# Side-chain swaps in a nanobody against a HicB antitoxin

The target is a bacterial HicB family antitoxin from a type II toxin-antitoxin system.

Target sequence: METLLQVDIEELENGEYLVTSHDLADLIAQGRTVAEALEIAADLARKLYESYKDRELPVPPIFTQSKPLKKASIPVNIP

Starting nanobody, numbered sequentially along the chain: EVQLVESGGGLVQAGGSLRLSCVASGIITDNNILAWYRQPPGNERDWVATIFRTSTRYADSVKGRFTVSRDNAKNTLYLQMNSLEPEDTATYYCWDANRNIWGQGTLVTVSS

Nothing here is measured in a lab: every structure and outcome is a computed prediction.

## Step 1: F52S and R53V

Problem: In the binder's CDR2, F52 rests against target A29, Q30 and I40, while R53 hydrogen-bonds to the target's Q30 backbone and forms a salt bridge with its E36. What happens with smaller side chains at both?

Solution: The variant ranks far lower, with no reliable binding geometry. Losing the ring, the charge or both could be responsible. The starting design remains the parent, the best so far.

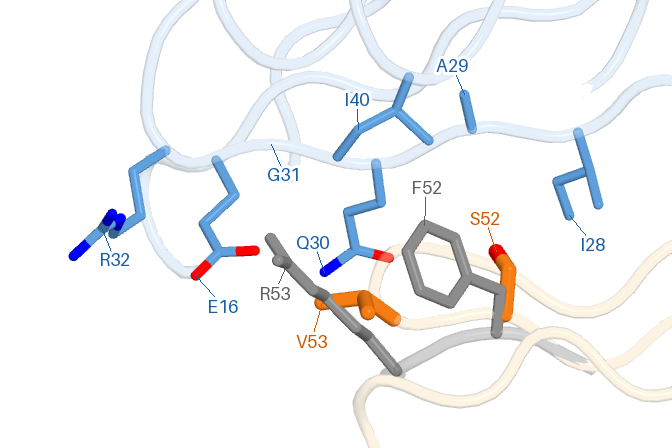
F52S and R53V overlaid on the parent's pose near target Q30 and I40, with old side chains gray, new ones orange and target residues blue. Only one of the repeated predictions is pictured each time, with dashes for its possible hydrogen bonds; a bond that most other predictions lack is treated as absent in the text.

## Step 2: T54H

Problem: Binder T54, in CDR2, hydrogen-bonds to target Q30. How does histidine compare?

Solution: The modelled interface deteriorates sharply, and the nanobody's placement becomes uncertain. Histidine can form hydrogen bonds too, but its ring probably cannot reproduce the geometry of threonine's short hydroxyl.

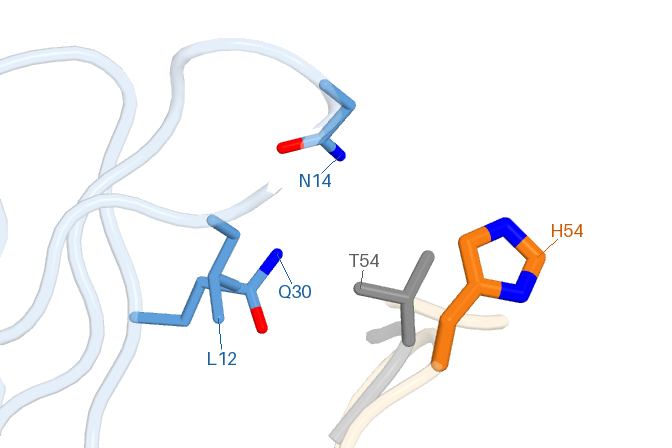
T54H beside target L12, N14 and Q30.

## Step 3: R57V and W95Q

Problem: Binder R57, in CDR2, lies against target T20 and I28. W95, in CDR3, covers the target helix at L44, K47, L48 and S51. What do valine and glutamine do here?

Solution: The design ranks much lower and has no dependable pose. Two contact patches change at once, so neither swap can be singled out.

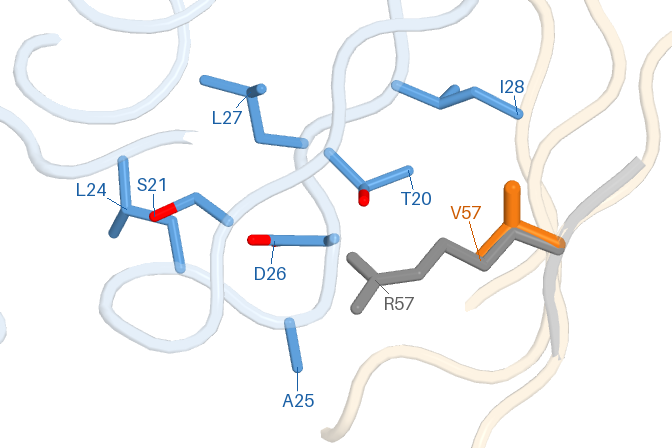
R57V overlaid on the parent's pose near target T20 and I28.

## Step 4: T56D and R57K

Problem: Binder T56, in CDR2, only grazes target I28, while R57 leans on target T20 and I28. What follows from aspartate and lysine?

Solution: The modelled interface improves, and this becomes the parent. D56 stays peripheral. K57 keeps arginine's contacts and adds hydrogen bonds to the target backbone at A25 and L27. Lysine's compact charged tip plausibly suits those carbonyls, though neither swap is tested alone.

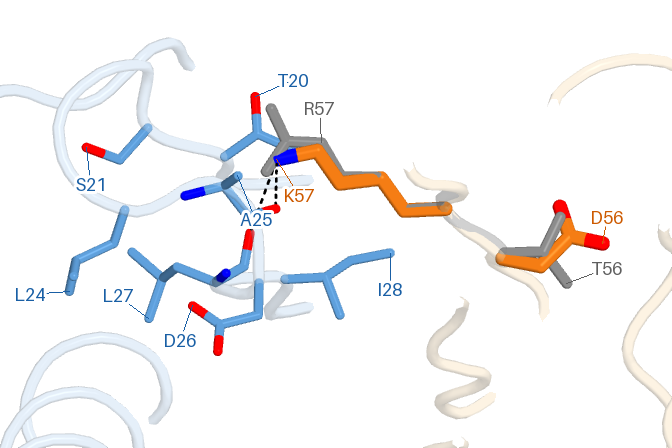
T56D and R57K near target T20, A25, L27 and I28.

## Step 5: F52Y and T54R

Problem: Binder F52 touches target A29, Q30 and I40, and T54 bonds to target Q30. How do tyrosine and arginine fare?

Solution: They rank lower than the parent. Y52 keeps the ring's contacts, but R54 gives up the Q30 bond and merely brushes target N14. Binder R53 gains a salt bridge with target E16, yet the lost bond or tyrosine's hydroxyl may cost more.

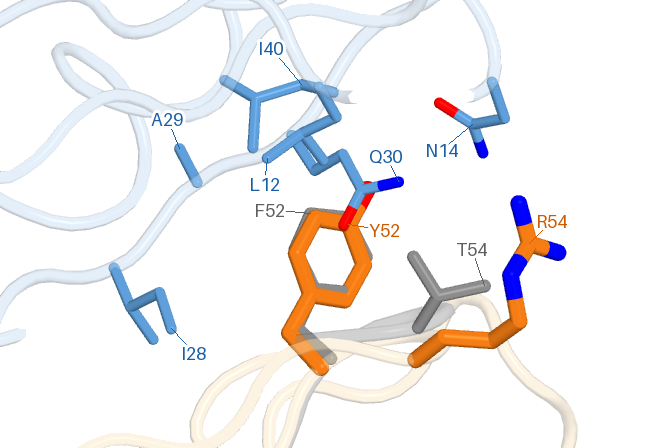
F52Y and T54R near target N14, Q30 and I40.

## Step 6: I33F

Problem: Binder I33, in CDR1, contacts target L44. What does an aromatic ring change?

Solution: The ranking holds about level, and the parent stays. F33 reaches target I28, L44 and L48, and binder T50 gains a bond to the target's D26 backbone. Binder R45 loses its packing against target R55, so gains and losses may cancel.

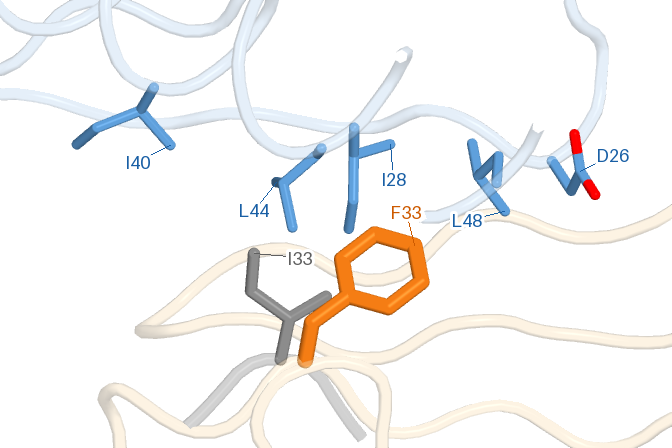
I33F among target I28, L44 and L48.

## Step 7: A97L

Problem: Binder A97, in CDR3, makes only glancing contact with target L44 and K47. Is leucine better or worse?

Solution: The variant ranks lower. L97 settles against target K47 and L48, while binder R45 parts from target R55. These contacts do not readily explain the drop.

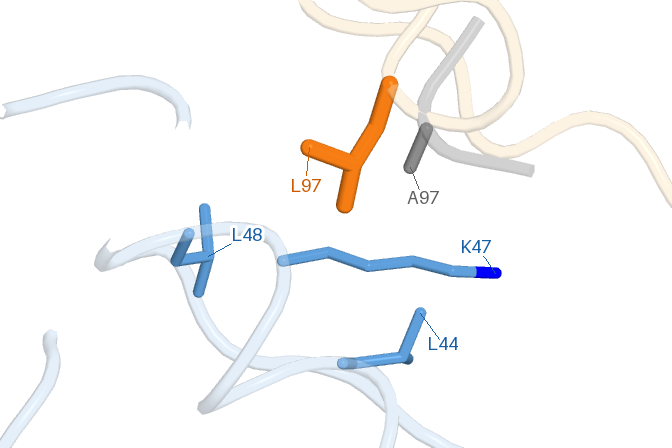
A97L beside target L44, K47 and L48.

## Step 8: T54G and N100S

Problem: Binder T54 bonds to target Q30, and N100, in CDR3, just reaches target D54. What if both shrink?

Solution: The modelled interface deteriorates. G54 hardly meets target Q30, and S100 only skims target K47. The missing threonine hydroxyl is a likely cause, though N100S may contribute.

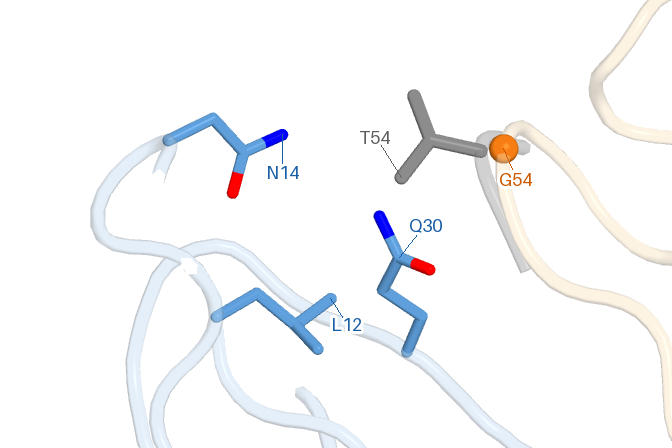
T54G near target N14 and Q30.

## Step 9: K57I and N100R

Problem: Binder K57 bonds to the backbone of target A25 and L27, while N100 sits lightly by target D54. How do isoleucine and arginine compare?

Solution: The design ranks far lower, without a trustworthy pose. Isoleucine's side chain cannot donate lysine's hydrogen bonds, which may matter, but the bulkier R100 could also be responsible.

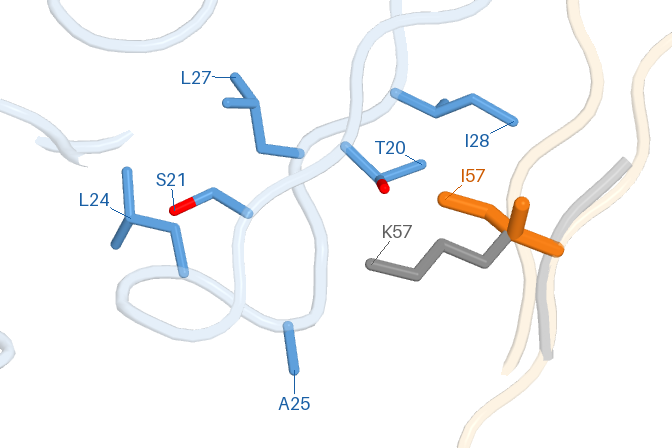
K57I overlaid on the parent's pose near target A25, L27 and I28.

## Step 10: F52Y and D56H

Problem: Binder F52 lies on target A29, Q30 and I40, and D56 grazes target I28. What comes of tyrosine and histidine?

Solution: This pair ranks lower, although both positions keep their contacts. Binder N100 gains a bond to target D54, and binder R45 loses packing with target R55. Both F52Y variants have fallen behind, which casts suspicion on the added hydroxyl without isolating it.

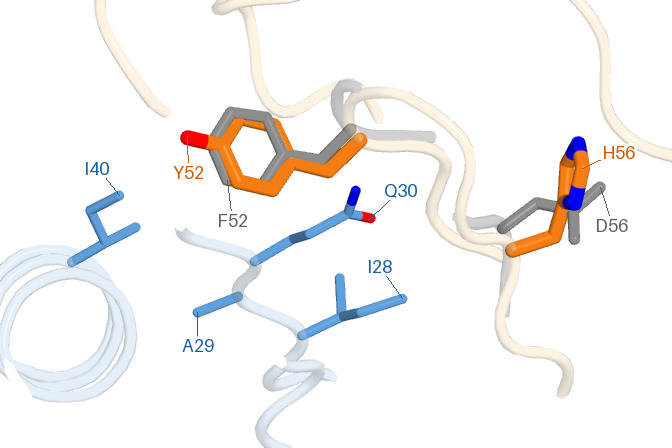
F52Y and D56H near target I28, Q30 and I40.

## Step 11: S55R

Problem: Binder S55, in CDR2, hydrogen-bonds to target Q30, with a backbone bond as well. What does arginine do in its place?

Solution: The modelled interface deteriorates greatly. The new arginine lies against target L12 and L18, and the position's Q30 bonds vanish. A long, charged side chain beside leucines seems a poor trade for serine's close polar fit.

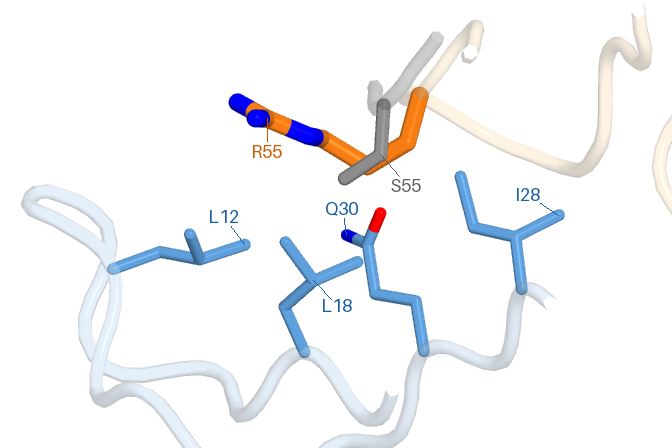
S55R near target L12, L18 and Q30.

## Step 12: I33Y and A97S

Problem: Binder I33 touches target L44, and A97 brushes target L44 and K47. How does a hydroxyl-bearing residue at each position fare?

Solution: The variant ranks far lower. Y33 contacts target I28 and L44 and bonds to the target's D26 backbone, while S97 remains marginal. Since phenylalanine at 33 is tolerated, one or both hydroxyls probably suit this greasy patch badly.

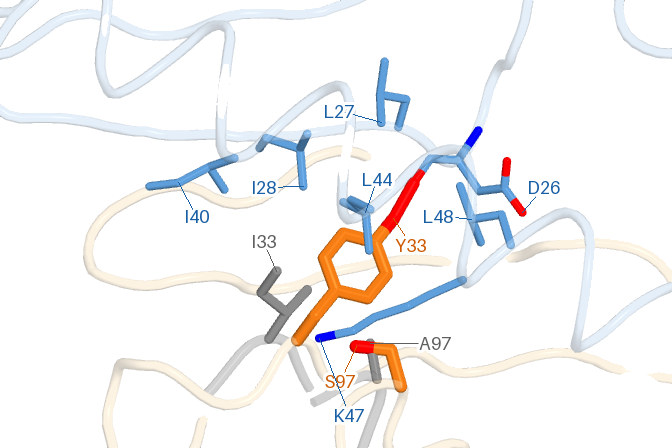
I33Y and A97S near target D26, I28, L44 and K47.

## Step 13: I33F and A97L

Problem: The parent still has I33 against target L44, and A97 grazing target L44 and K47. What happens when phenylalanine and leucine arrive together?

Solution: The pair ranks higher and becomes the parent. F33 meets target L27, L44 and L48, and L97 meets target K47 and L48. Binder F52 extends to target I28 and L44, T50 bonds to the target's D26 backbone, and binder R45 leaves the like-charged target R55.

On the same parent, I33F alone is neutral and A97L alone ranks lower, so the gain needs both. They may complete a shared hydrophobic surface around target L48.

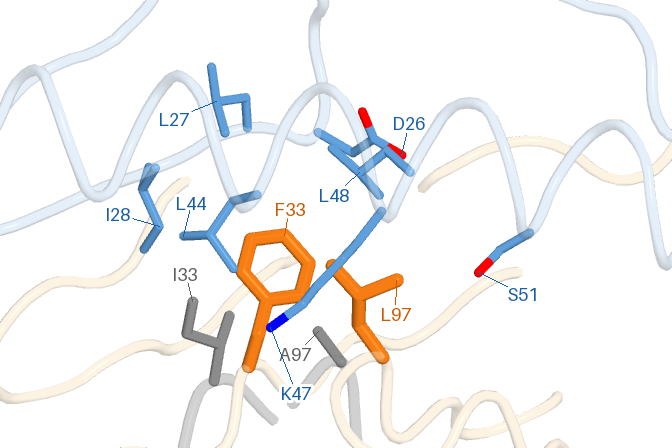
I33F and A97L around target L27, L44, K47 and L48.

## Step 14: F33L and L97Q

Problem: Binder F33 contacts target L27, L44 and L48, and L97 contacts target K47 and L48. How do leucine and glutamine compare?

Solution: The modelled interface deteriorates steeply. L33 retains only target L44, and Q97 lies on target L44 and K47, so neither reaches L48. The added contacts of binder T50 and F52 disappear, and binder R45 again approaches target R55. The shared hydrophobic surface appears to come undone.

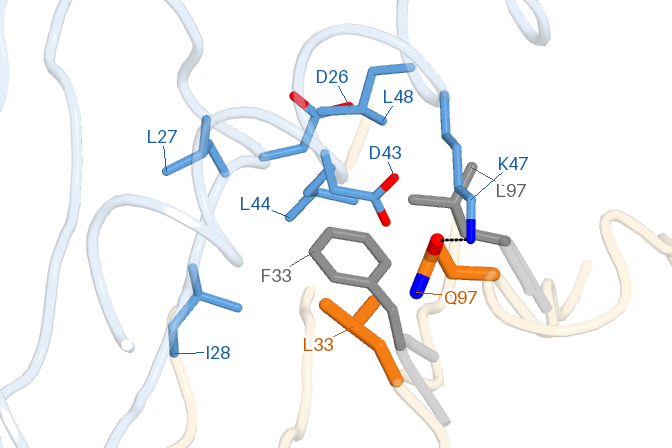
F33L and L97Q near target L44, K47 and L48.

## Step 15: F52S and L97F

Problem: Binder F52 now spans target I28, A29, Q30, I40 and L44, while L97 sits on target K47 and L48. What if the first becomes serine and the second phenylalanine?

Solution: The design ranks much lower, with no reliable docking. F52S also appears in step 1, making it a suspect, but crowding by F97 cannot be excluded.

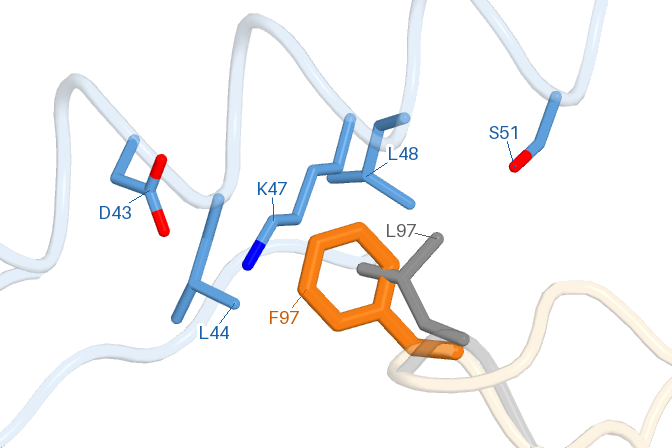
L97F overlaid on the parent's pose near target K47 and L48.

## Step 16: R53T and W95F

Problem: Binder R53 rests on target Q30 and bonds to its backbone, and W95 now touches target L48, S51 and Y52. What do threonine and phenylalanine bring?

Solution: This variant ranks far below the parent, and its pose is uncertain. Threonine may be too short to replace arginine at Q30, though the effect of W95F is not separated.

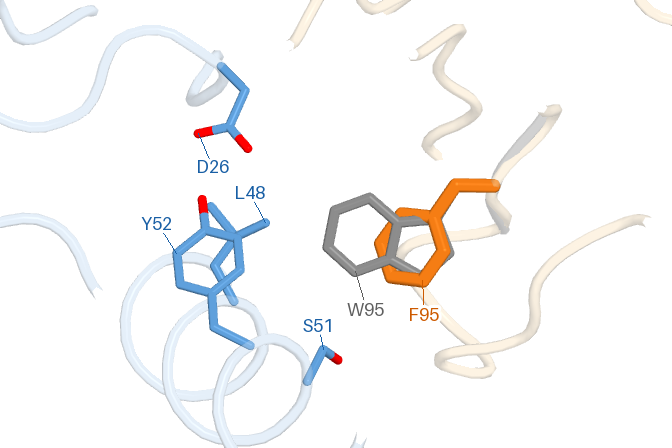
W95F overlaid on the parent's pose near target L48, S51 and Y52.

## Step 17: F52D and N100G

Problem: Binder F52 covers the patch around target I28, I40 and L44. N100 now bonds to target S51, D54 and, through a backbone bond, R55. How do aspartate and glycine fare?

Solution: The modelled interface deteriorates severely, leaving no credible placement. Aspartate brings charge to a largely nonpolar patch, and glycine has no side chain to bond with. Either could account for the fall.

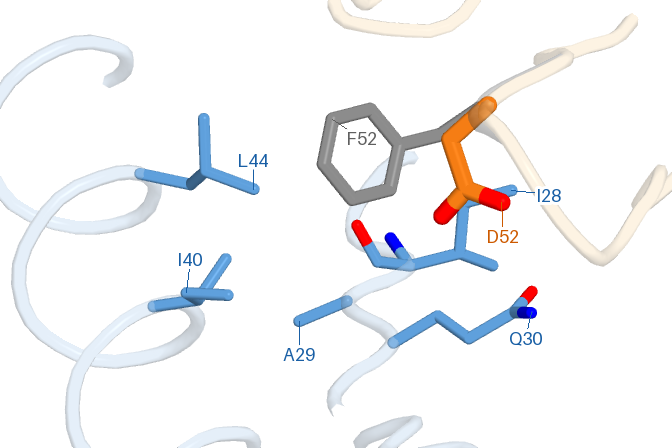
F52D overlaid on the parent's pose near target I28, I40 and L44.

## Step 18: F52P

Problem: Binder F52 bridges the target's I28–Q30 stretch and the helix bearing I40 and L44. What does proline do there?

Solution: It ranks far lower, again without a dependable pose. This lone swap points directly to position 52, although proline may distort the backbone as well as remove the aromatic surface.

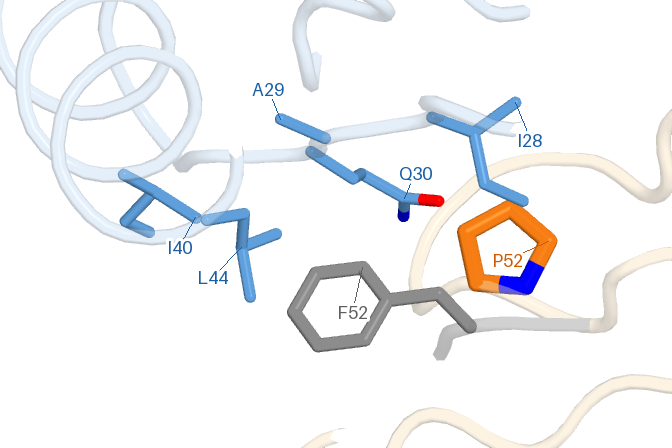
F52P overlaid on the parent's pose near target I28, Q30, I40 and L44.

## Step 19: W95L

Problem: Binder W95 presses against target L48, S51 and Y52. What is the effect of leucine?

Solution: The modelled interface improves, and the swap is kept. L95 only lightly touches target L48 and S51. Framework residue W102 of the binder gains a hydrogen bond to target S51, while N100 loses its backbone bond to target R55.

With F33 and L97 present, less bulk may let the helix seat better. The smaller residues in steps 3 and 16 come with other swaps, so those results do not show that tryptophan is needed.

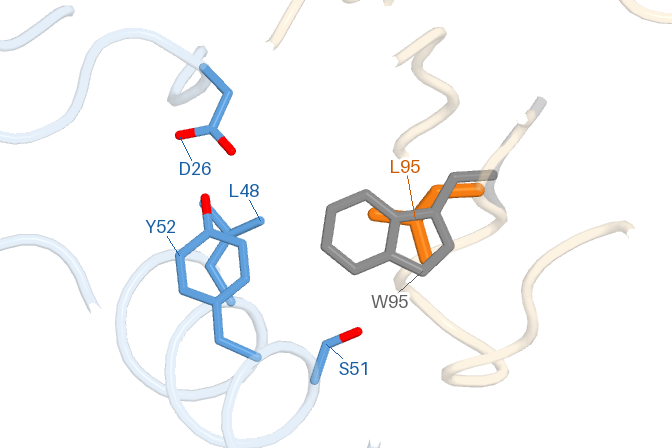
W95L beside target L48, S51 and Y52.

## What the target favors

The best design comes from step 19 and carries I33F, T56D, R57K, W95L and A97L. It ranks far higher than the start, with a confidently predicted interface.

Final sequence: EVQLVESGGGLVQAGGSLRLSCVASGIITDNNFLAWYRQPPGNERDWVATIFRTSDKYADSVKGRFTVSRDNAKNTLYLQMNSLEPEDTATYYCLDLNRNIWGQGTLVTVSS

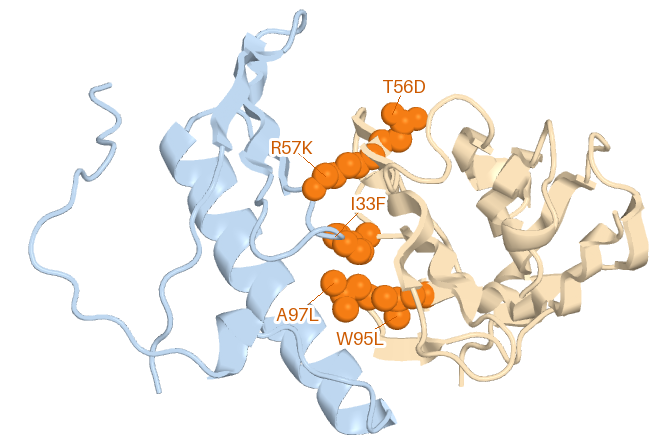
The final complex, with the target pale blue, the binder pale orange and side chains that differ from the start as orange spheres.

The predictions favor a hydrophobic center. Binder F52 covers target I28, I40 and L44, while F33 and L97 work as a pair around target L48. Beside that pair, leucine suits position 95 better than tryptophan.

Around this center, they favor closely fitted polar groups: binder T54 and S55 bonding to target Q30, with R53 alongside, and K57, introduced with D56, reaching the target's A25 backbone. Binder N100 bonds to target S51 and D54. The framework also contributes, with Y37, W47 and T50 around target D26 and W102 at target S51, though these positions are never varied.

The predictions argue against bulky replacements at binder positions 54 and 55 and against removing the ring at 52. Variants with polar groups at 33, 52 or 97, or with shorter side chains at 53 or branched ones at 57, also rank lower, although each includes a second swap. Added contacts alone are an unreliable guide here: the modelled interface improves when neighboring side chains fit together.